Interviewer: The target is a SPOR domain-containing protein from Neptunomonas: MEPVKVAASGPASKWLKEDQLLAWPAKGYTLQLLGARSEQSVAQFMAGLNNRDKLYYFRTVYKGAPWHVVVYGQYSDRTAANRAVSTLPEELKRLKPWARSIRGVQLDIKKK

The starting minibinder is: QLSIKEQAKKIADLLFDRLEKLDNGTYNFPGSFLQTLEEEDDFSDKEILEKFNFAVNKFSKISPEFAKELKKAKKEV

In silico complex, binder last:
Amino acid sequence: MEPVKVAASGPASKWLKEDQLLAWPAKGYTLQLLGARSEQSVAQFMAGLNNRDKLYYFRTVYKGAPWHVVVYGQYSDRTAANRAVSTLPEELKRLKPWARSIRGVQLDIKKK
Amino acid sequence: QLSIKEQAKKIADLLFDRLEKLDNGTYNFPGSFLQTLEEEDDFSDKEILEKFNFAVNKFSKISPEFAKELKKAKKEV
């Protein structure tokens, strides 16, 4: 019996939206929901949600290692992003999201 | 004497380096916490402690290894 050789796949690759994030105005803000070492953690997070609207997954590098990030929504400024936290579904609100500049997201996407 | 932010950052750094195998379907607290501190300089000590304590309490309940390494890291800082 020959074992099946499987190259490491991207189990969250269907949720990648890097081109969309790169097209957003850099002066805007988003809410960072999570960062993880493995794409599998992103896949489990995404699969467990009731609604994936406004979620954007991207890949980056942090401290020399692969890093995986999910962000929520697009806001005109930091104040608007911070206000939006209180209106999130409870399953997202309890992750304690933080407002993050879209410029910072775009720079992270470009690091790889 | 290290500030509360510096202490939390050092503990998170140690956990990030030691617990990369622990990302088995849970969200990686140390990386997200460190990234938050790098992006925002104006968190109060209260906000830093709330984020840190929330995450460490969650992962300590899920993983005895996380709880063990957290105690070691606190002792080293």
């Amino acid at each position: 019996m020959e074992p099946v050789k499987v190259a490491a796949s991207g189990p969250a690759s269907k949720w990648l939206k890097e081109d969309q994030l790169l097209a957003w105005p850099a002066k805007g803000y988003t809410l960072q929901l999570l960062g993880a070492r493995s794409e599998q953690s992103v896949a489990q997070f995404m699969a467990g949600l009731n609604n994936r609207d406004k979620l954007y997954y991207f890949r980056t590098v942090y401290k020399g290692a692969p890093w995986h990030v999910v962000v929520y929504g697009q806001y005109s400024d930091r104040t608007a992003a911070n206000r939006a936290v209180s209106t999130l579904p409870e399953e997202l609100k309890r992750l304690k999201p933080w407002a993050r500049s879209i410029r910072g997201v775009q720079l992270d996407i470009k690091k790889k | 004497q290290l500030s509360i932010k510096e202490q939390a950052k050092k503990i998170a750094d140690l956990l990030f380096d030691r617990l990369e195998k622990l990302d088995n379907g849970t969200y990686n607290f140390p990386g997200s916490f460190l990234q938050t501190l790098e992006e925002e300089d104006d968190f109060s000590d209260k906000e830093i402690l709330e984020k840190f304590n929330f995450a460490v309490n969650k992962f300590s309940k899920i993983s005895p290894e996380f709880a063990k390494e957290l105690k070691k890291a606190k002792k080293e800082v």

The structures and the effects of each replacement are computed, not measured.

Is binding gained or reduced by changing binder phenylalanine 54 to isoleucine?

Designer: Neither; predicted binding is about unchanged. Phe54, in the third helix, rests against target Lys96, while isoleucine finds no steady partner. That contact seems dispensable here, but the starting design remains the running best.

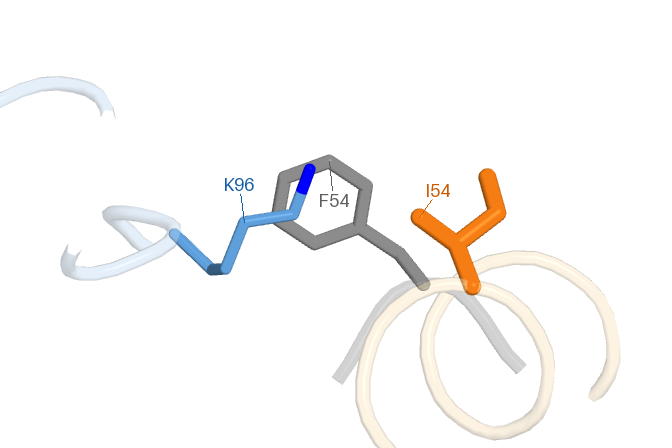
Phenylalanine 54 to isoleucine by target Lys96, with the old side chain gray, the new orange and the target blue. Here and below, any dashes link polar atoms that lie close in one sampled model; the text counts only contacts that most of the models share.

Interviewer: Do serine 32 to methionine and threonine 36 to isoleucine strengthen the binder's hold?

Designer: Yes, predicted binding strengthens, and this becomes the running best. In the second helix, position 32 trades a hydrogen bond to the target's Gly35 backbone for packing against its Gln32, Leu33, Leu34 and Trp98. Position 36 keeps target Trp98 and adds target Gln32. Burying more nonpolar surface may help, though neither replacement is isolated.

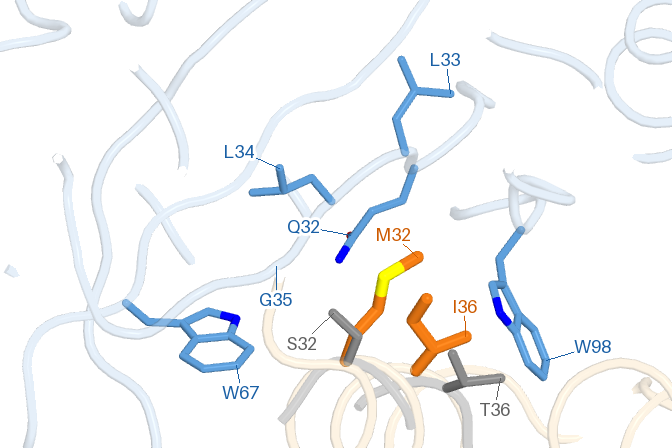
Serine 32 to methionine and threonine 36 to isoleucine, by target Gln32, Leu34 and Trp98.

Interviewer: Is leucine 22 to lysine an upgrade?

Designer: Yes, a predicted upgrade, and it carries forward. Neither side chain at this first-helix position steadily touches the target. Contacts come and go elsewhere, including a new salt bridge from binder Glu39 to target Lys111, but the cause is unclear.

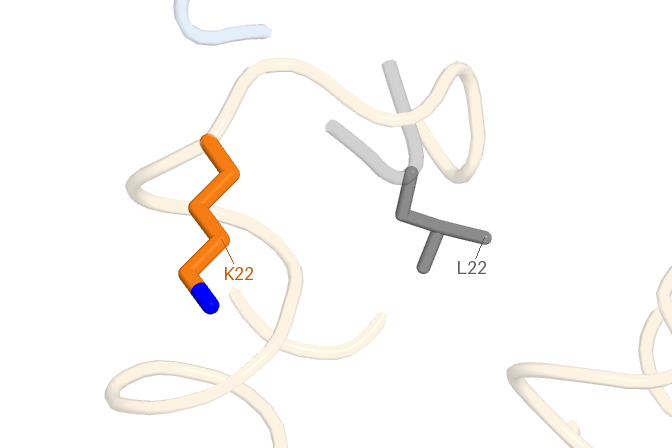
Leucine 22 to lysine, with no target residue close enough to draw.

Interviewer: Might leucine 34 to lysine be expected to bind more poorly?

Designer: Yes, far poorer binding is expected. The binder's Leu34, in the second helix, only grazes target Tyr62, yet the mutant cannot be placed reliably on the target. Leucine may support the binder's own fold.

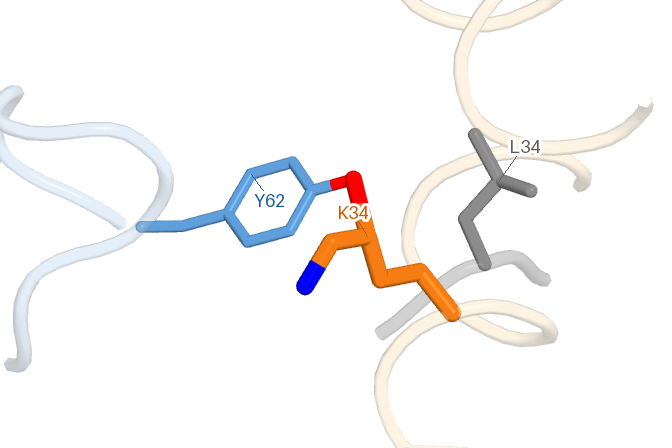
Leucine 34 to lysine, by target Tyr62.

Interviewer: Does phenylalanine 54 to glutamine outperform the running best?

Designer: No, it is predicted to underperform badly. Glutamine still meets target Lys96, but the second helix loses packing against target Gly35, Arg100 and Trp98. Since the starting design tolerates isoleucine, nonpolar character may matter more than touching Lys96.

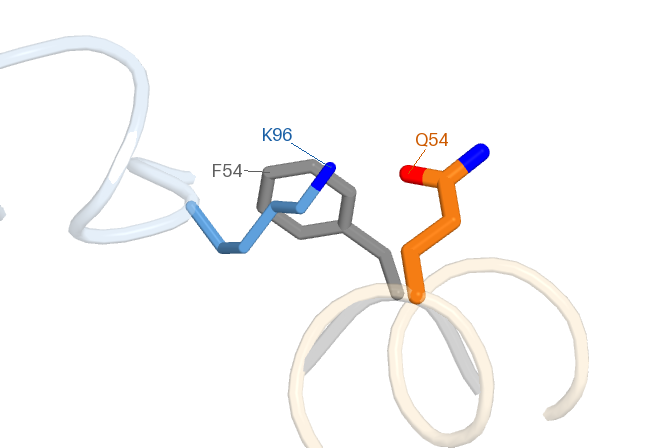
Phenylalanine 54 to glutamine, by target Lys96.

Interviewer: If built, would a mutant with aspartate 23 to asparagine, phenylalanine 43 to isoleucine and lysine 51 to tyrosine beat the running best?

Designer: Probably not; it is predicted to fall far short. First-helix position 23 has no steady contact either way. Loop residue Phe43 lies against target Arg78 and Trp98, while isoleucine merely brushes Arg78. In the third helix, Tyr51 keeps lysine's hydrogen bond to the target backbone at Pro97 but loses that at Lys96. The effects cannot be separated here.

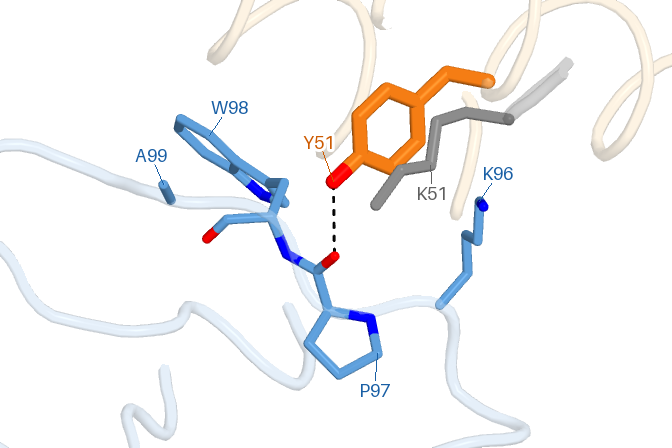
Lysine 51 to tyrosine, by target Lys96, Pro97, Trp98 and Ala99.

Interviewer: Is binding gained or reduced with methionine 32 to glutamine, glutamate 39 to lysine and lysine 51 to tyrosine?

Designer: Greatly reduced, the prediction says. Binder Gln32 hydrogen-bonds to the target's Gly35 backbone, but Tyr51 again drops the bond to target Lys96. In the second helix, Lys39 pairs with target Asp108 but faces positive Arg100 and Lys111, glutamate's former partners. Repulsion plausibly contributes.

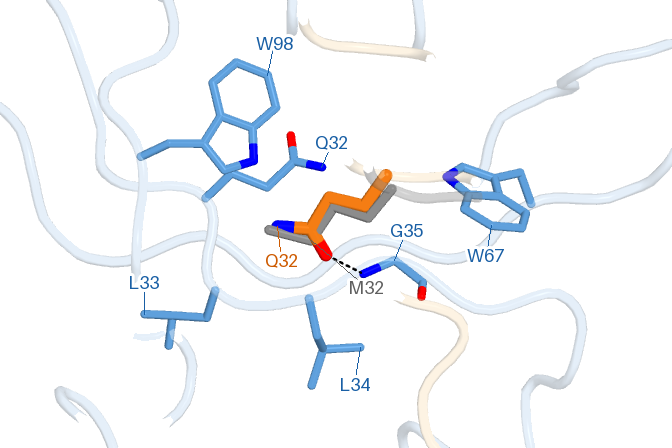
Methionine 32 to glutamine, by target Gln32, Gly35 and Trp98.

Interviewer: Do phenylalanine 43 to isoleucine and lysine 51 to tyrosine, as a pair, strengthen the hold?

Designer: No, predicted binding gets weaker. Both positions lose target Trp98, and position 51 also loses its hydrogen bonds to the target backbone. Either could be responsible.

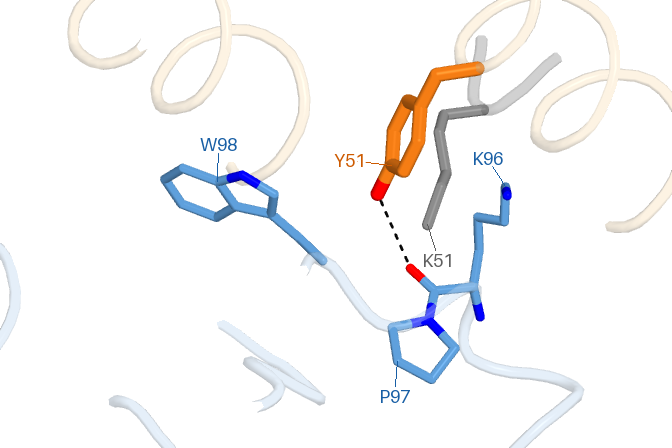
Lysine 51 to tyrosine, by target Lys96, Pro97 and Trp98.

Interviewer: Is combining leucine 34 to isoleucine, aspartate 42 to glutamate and phenylalanine 54 to leucine an upgrade?

Designer: No, a large predicted downgrade. The original residues touch target Tyr62, Arg78 and Lys96 respectively, loop residue Asp42 through a salt bridge. These conservative replacements leave no dependable bound arrangement, so contacts cannot identify the cause.

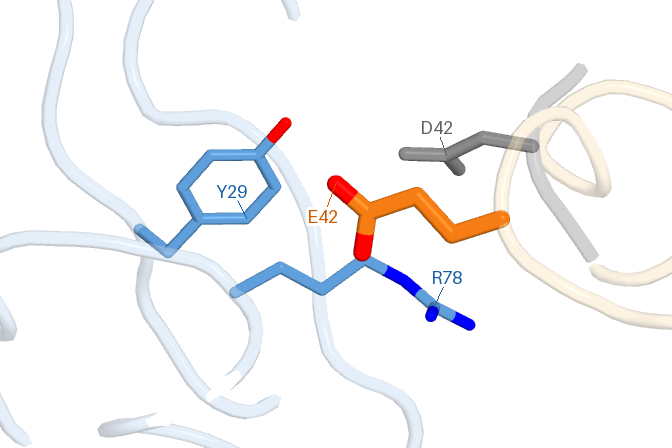
Aspartate 42 to glutamate, overlaid on the earlier pose by target Tyr29 and Arg78.

Interviewer: Might a mutant with glutamate 20 to glutamine, glutamate 38 to aspartate and phenylalanine 54 to isoleucine bind more poorly?

Designer: Yes, much poorer binding is expected. First-helix Gln20 gains a backbone hydrogen bond to target Arg37, and Ile54 touches target Lys96. Second-helix Asp38 keeps the hydrogen bond to target Tyr62 but loses the packing there and the salt bridge to Lys63. Its shorter reach is one possible cause.

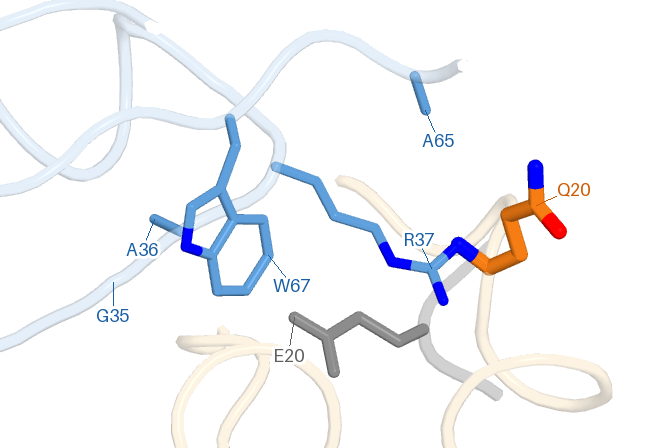
Glutamate 20 to glutamine, by target Arg37 and Trp67.

Interviewer: Is it fair to say that leucine 37 to glutamine outperforms the running best?

Designer: No, its computed performance is far worse. Leu37, in the second helix, sits against target Trp98, and with glutamine the binder's placement becomes uncertain. A polar amide probably suits this nonpolar setting poorly.

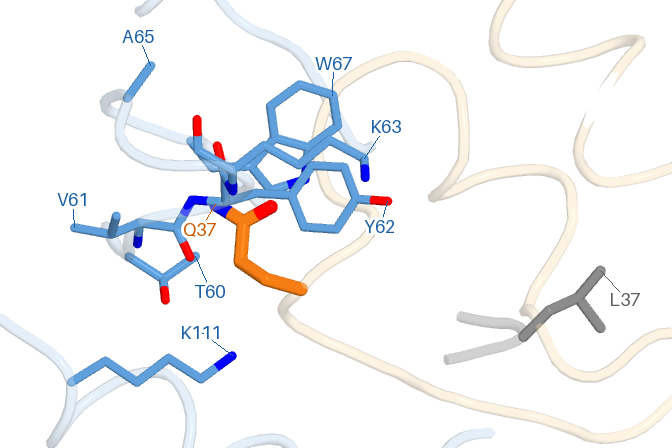
Leucine 37 to glutamine, overlaid on the earlier pose with target Tyr62, Lys63 and Trp67.

Interviewer: Would glutamate 39 to lysine, built alone, beat the running best?

Designer: Probably not; it is expected to fall far short. Salt bridges to target Arg100 and Lys111 give way to like-charge encounters, and binder Met32 loses much of its packing. A new bridge to target Asp108 apparently cannot compensate.

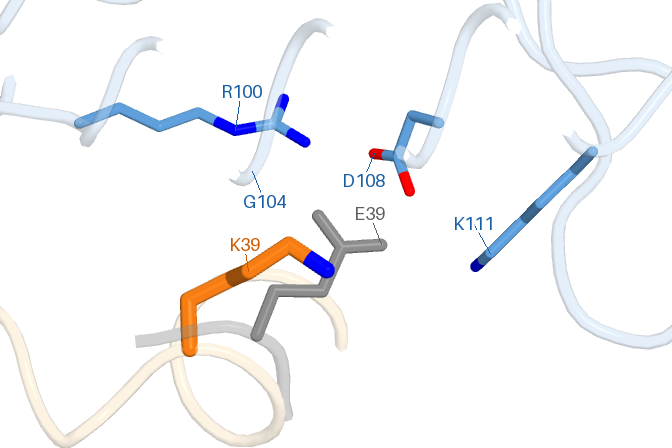
Glutamate 39 to lysine, by target Arg100, Asp108 and Lys111.

Interviewer: Is binding gained or reduced with glycine 31 to phenylalanine?

Designer: Predicted binding is sharply reduced. Gly31, in the second helix, skims target Tyr62 and Trp67. The new ring leans on Trp67, but the binder shifts and its Met32 loses target Leu33, Leu34 and Gly35. There seems to be little room for bulk.

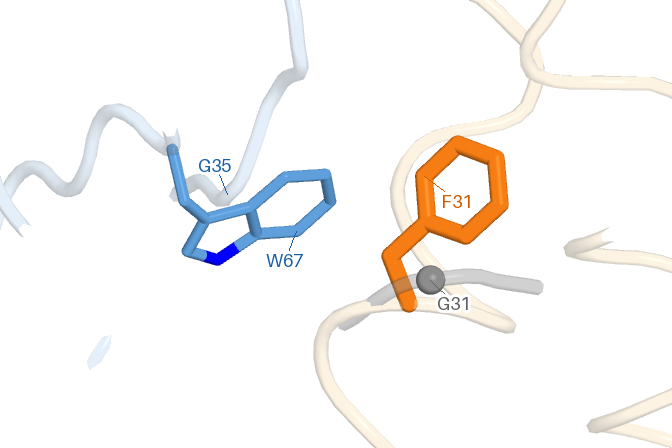
Glycine 31 to phenylalanine, by target Gly35 and Trp67.

Interviewer: Do aspartate 23 to asparagine, methionine 32 to glutamine and phenylalanine 43 to isoleucine strengthen the hold?

Designer: Yes, modelled binding strengthens, making this the running best. Binder Gln32 retains most of methionine's packing while hydrogen-bonding to target Gln32 and the backbone of target Leu34 and Gly35. Ile43 touches target Trp98, and Asn23 has no steady partner. Satisfying the target's backbone may help, but the gain belongs to the combination.

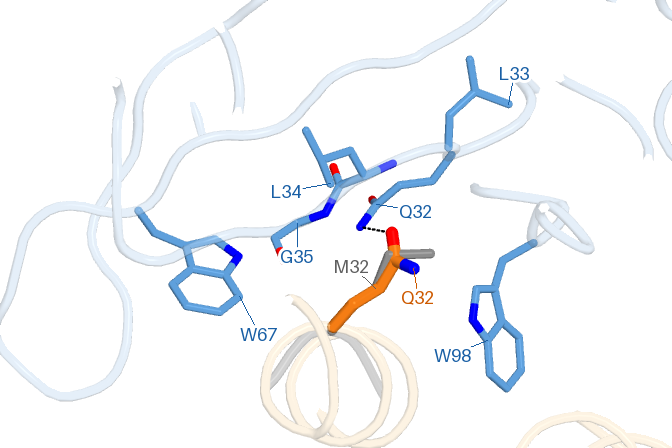
Methionine 32 to glutamine, by target Gln32, Leu34, Gly35 and Trp98.

Interviewer: Is lysine 51 to tyrosine alone an upgrade?

Designer: No, a steep predicted downgrade. Tyrosine keeps target Lys96 but loses Trp98 and the Pro97 backbone bond, while binder Gln32 loses contacts too. Other poor Tyr51 mutants retain that bond, so lysine's flexibility or charge may be what matters.

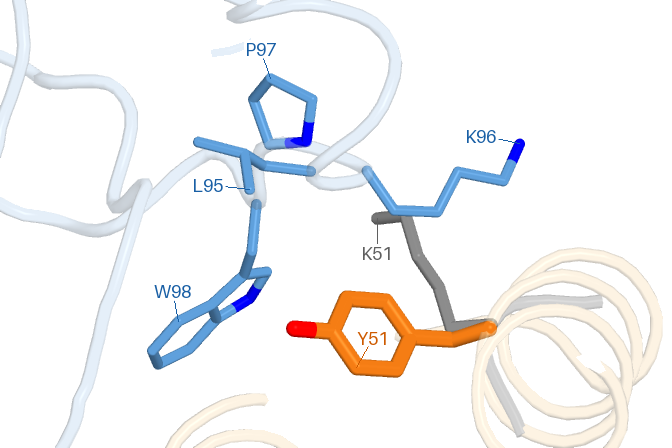
Lysine 51 to tyrosine, by target Leu95, Lys96, Pro97 and Trp98.

Interviewer: Might glutamate 20 to lysine bind more poorly?

Designer: No, similar binding is expected, and the running best stays. The salt bridge to target Arg37 gives way to packing, and binder Phe16 gains a backbone hydrogen bond to that arginine, perhaps compensating.

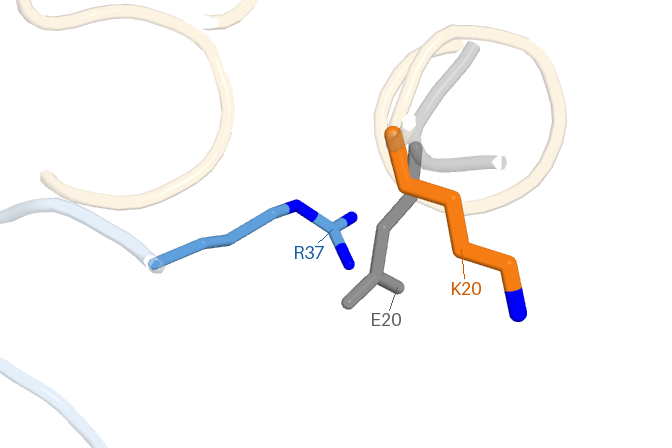
Glutamate 20 to lysine, by target Arg37.

Interviewer: Does isoleucine 36 to threonine with lysine 51 to tyrosine outperform the running best?

Designer: No, it is predicted to do far worse. Both positions keep target Trp98, but Thr36 loses target Gln32, and Tyr51 loses target Lys96 and Pro97. Tyrosine alone is already costly, so threonine's share is unknown.

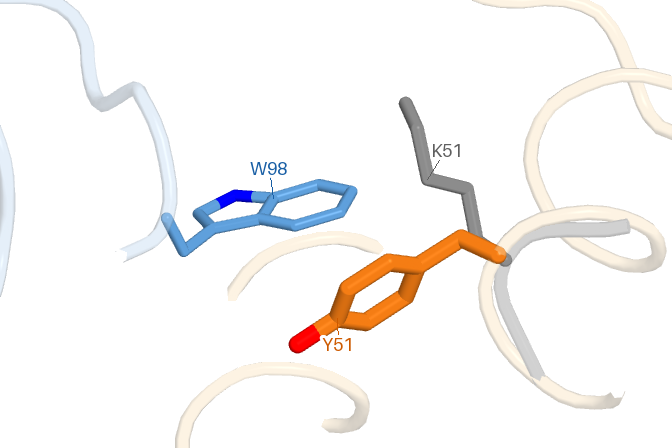
Lysine 51 to tyrosine, by target Trp98.

Interviewer: Which design is best overall?

Designer: The one carrying Lys22, Asn23, Gln32, Ile36 and Ile43, predicted to bind far better than the start: QLSIKEQAKKIADLLFDRLEKKNNGTYNFPGQFLQILEEEDDISDKEILEKFNFAVNKFSKISPEFAKELKKAKKEV

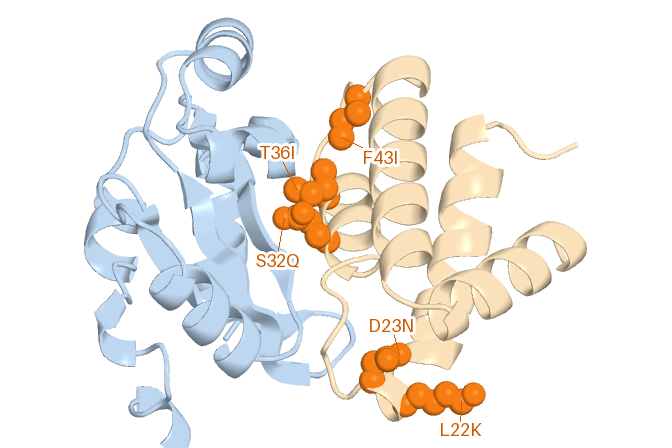
The final complex, with the target pale blue, the binder pale orange and side chains that differ from the start as orange spheres.

Interviewer: What does this target want from a binder?

Designer: The predictions favor an interface centered on the binder's second helix. Target Trp98 is covered by binder Phe33, Ile36, Ile43 and Lys51. Position 32 suits a long side chain that packs, in the best design a glutamine that also bonds to the target backbone. Binder Gln35 hydrogen-bonds to target Gln32, Trp67 and Asp108, though it is never varied. Glutamate is favored at 39, facing target Arg100 and Lys111, and less certainly at 38, reaching target Tyr62 and Lys63.

The predictions also favor keeping leucines at binder positions 34 and 37 and a nonpolar residue at 54. They argue against bulk at 31, lysine at 34 or 39, glutamine at 37 or 54, and tyrosine at 51.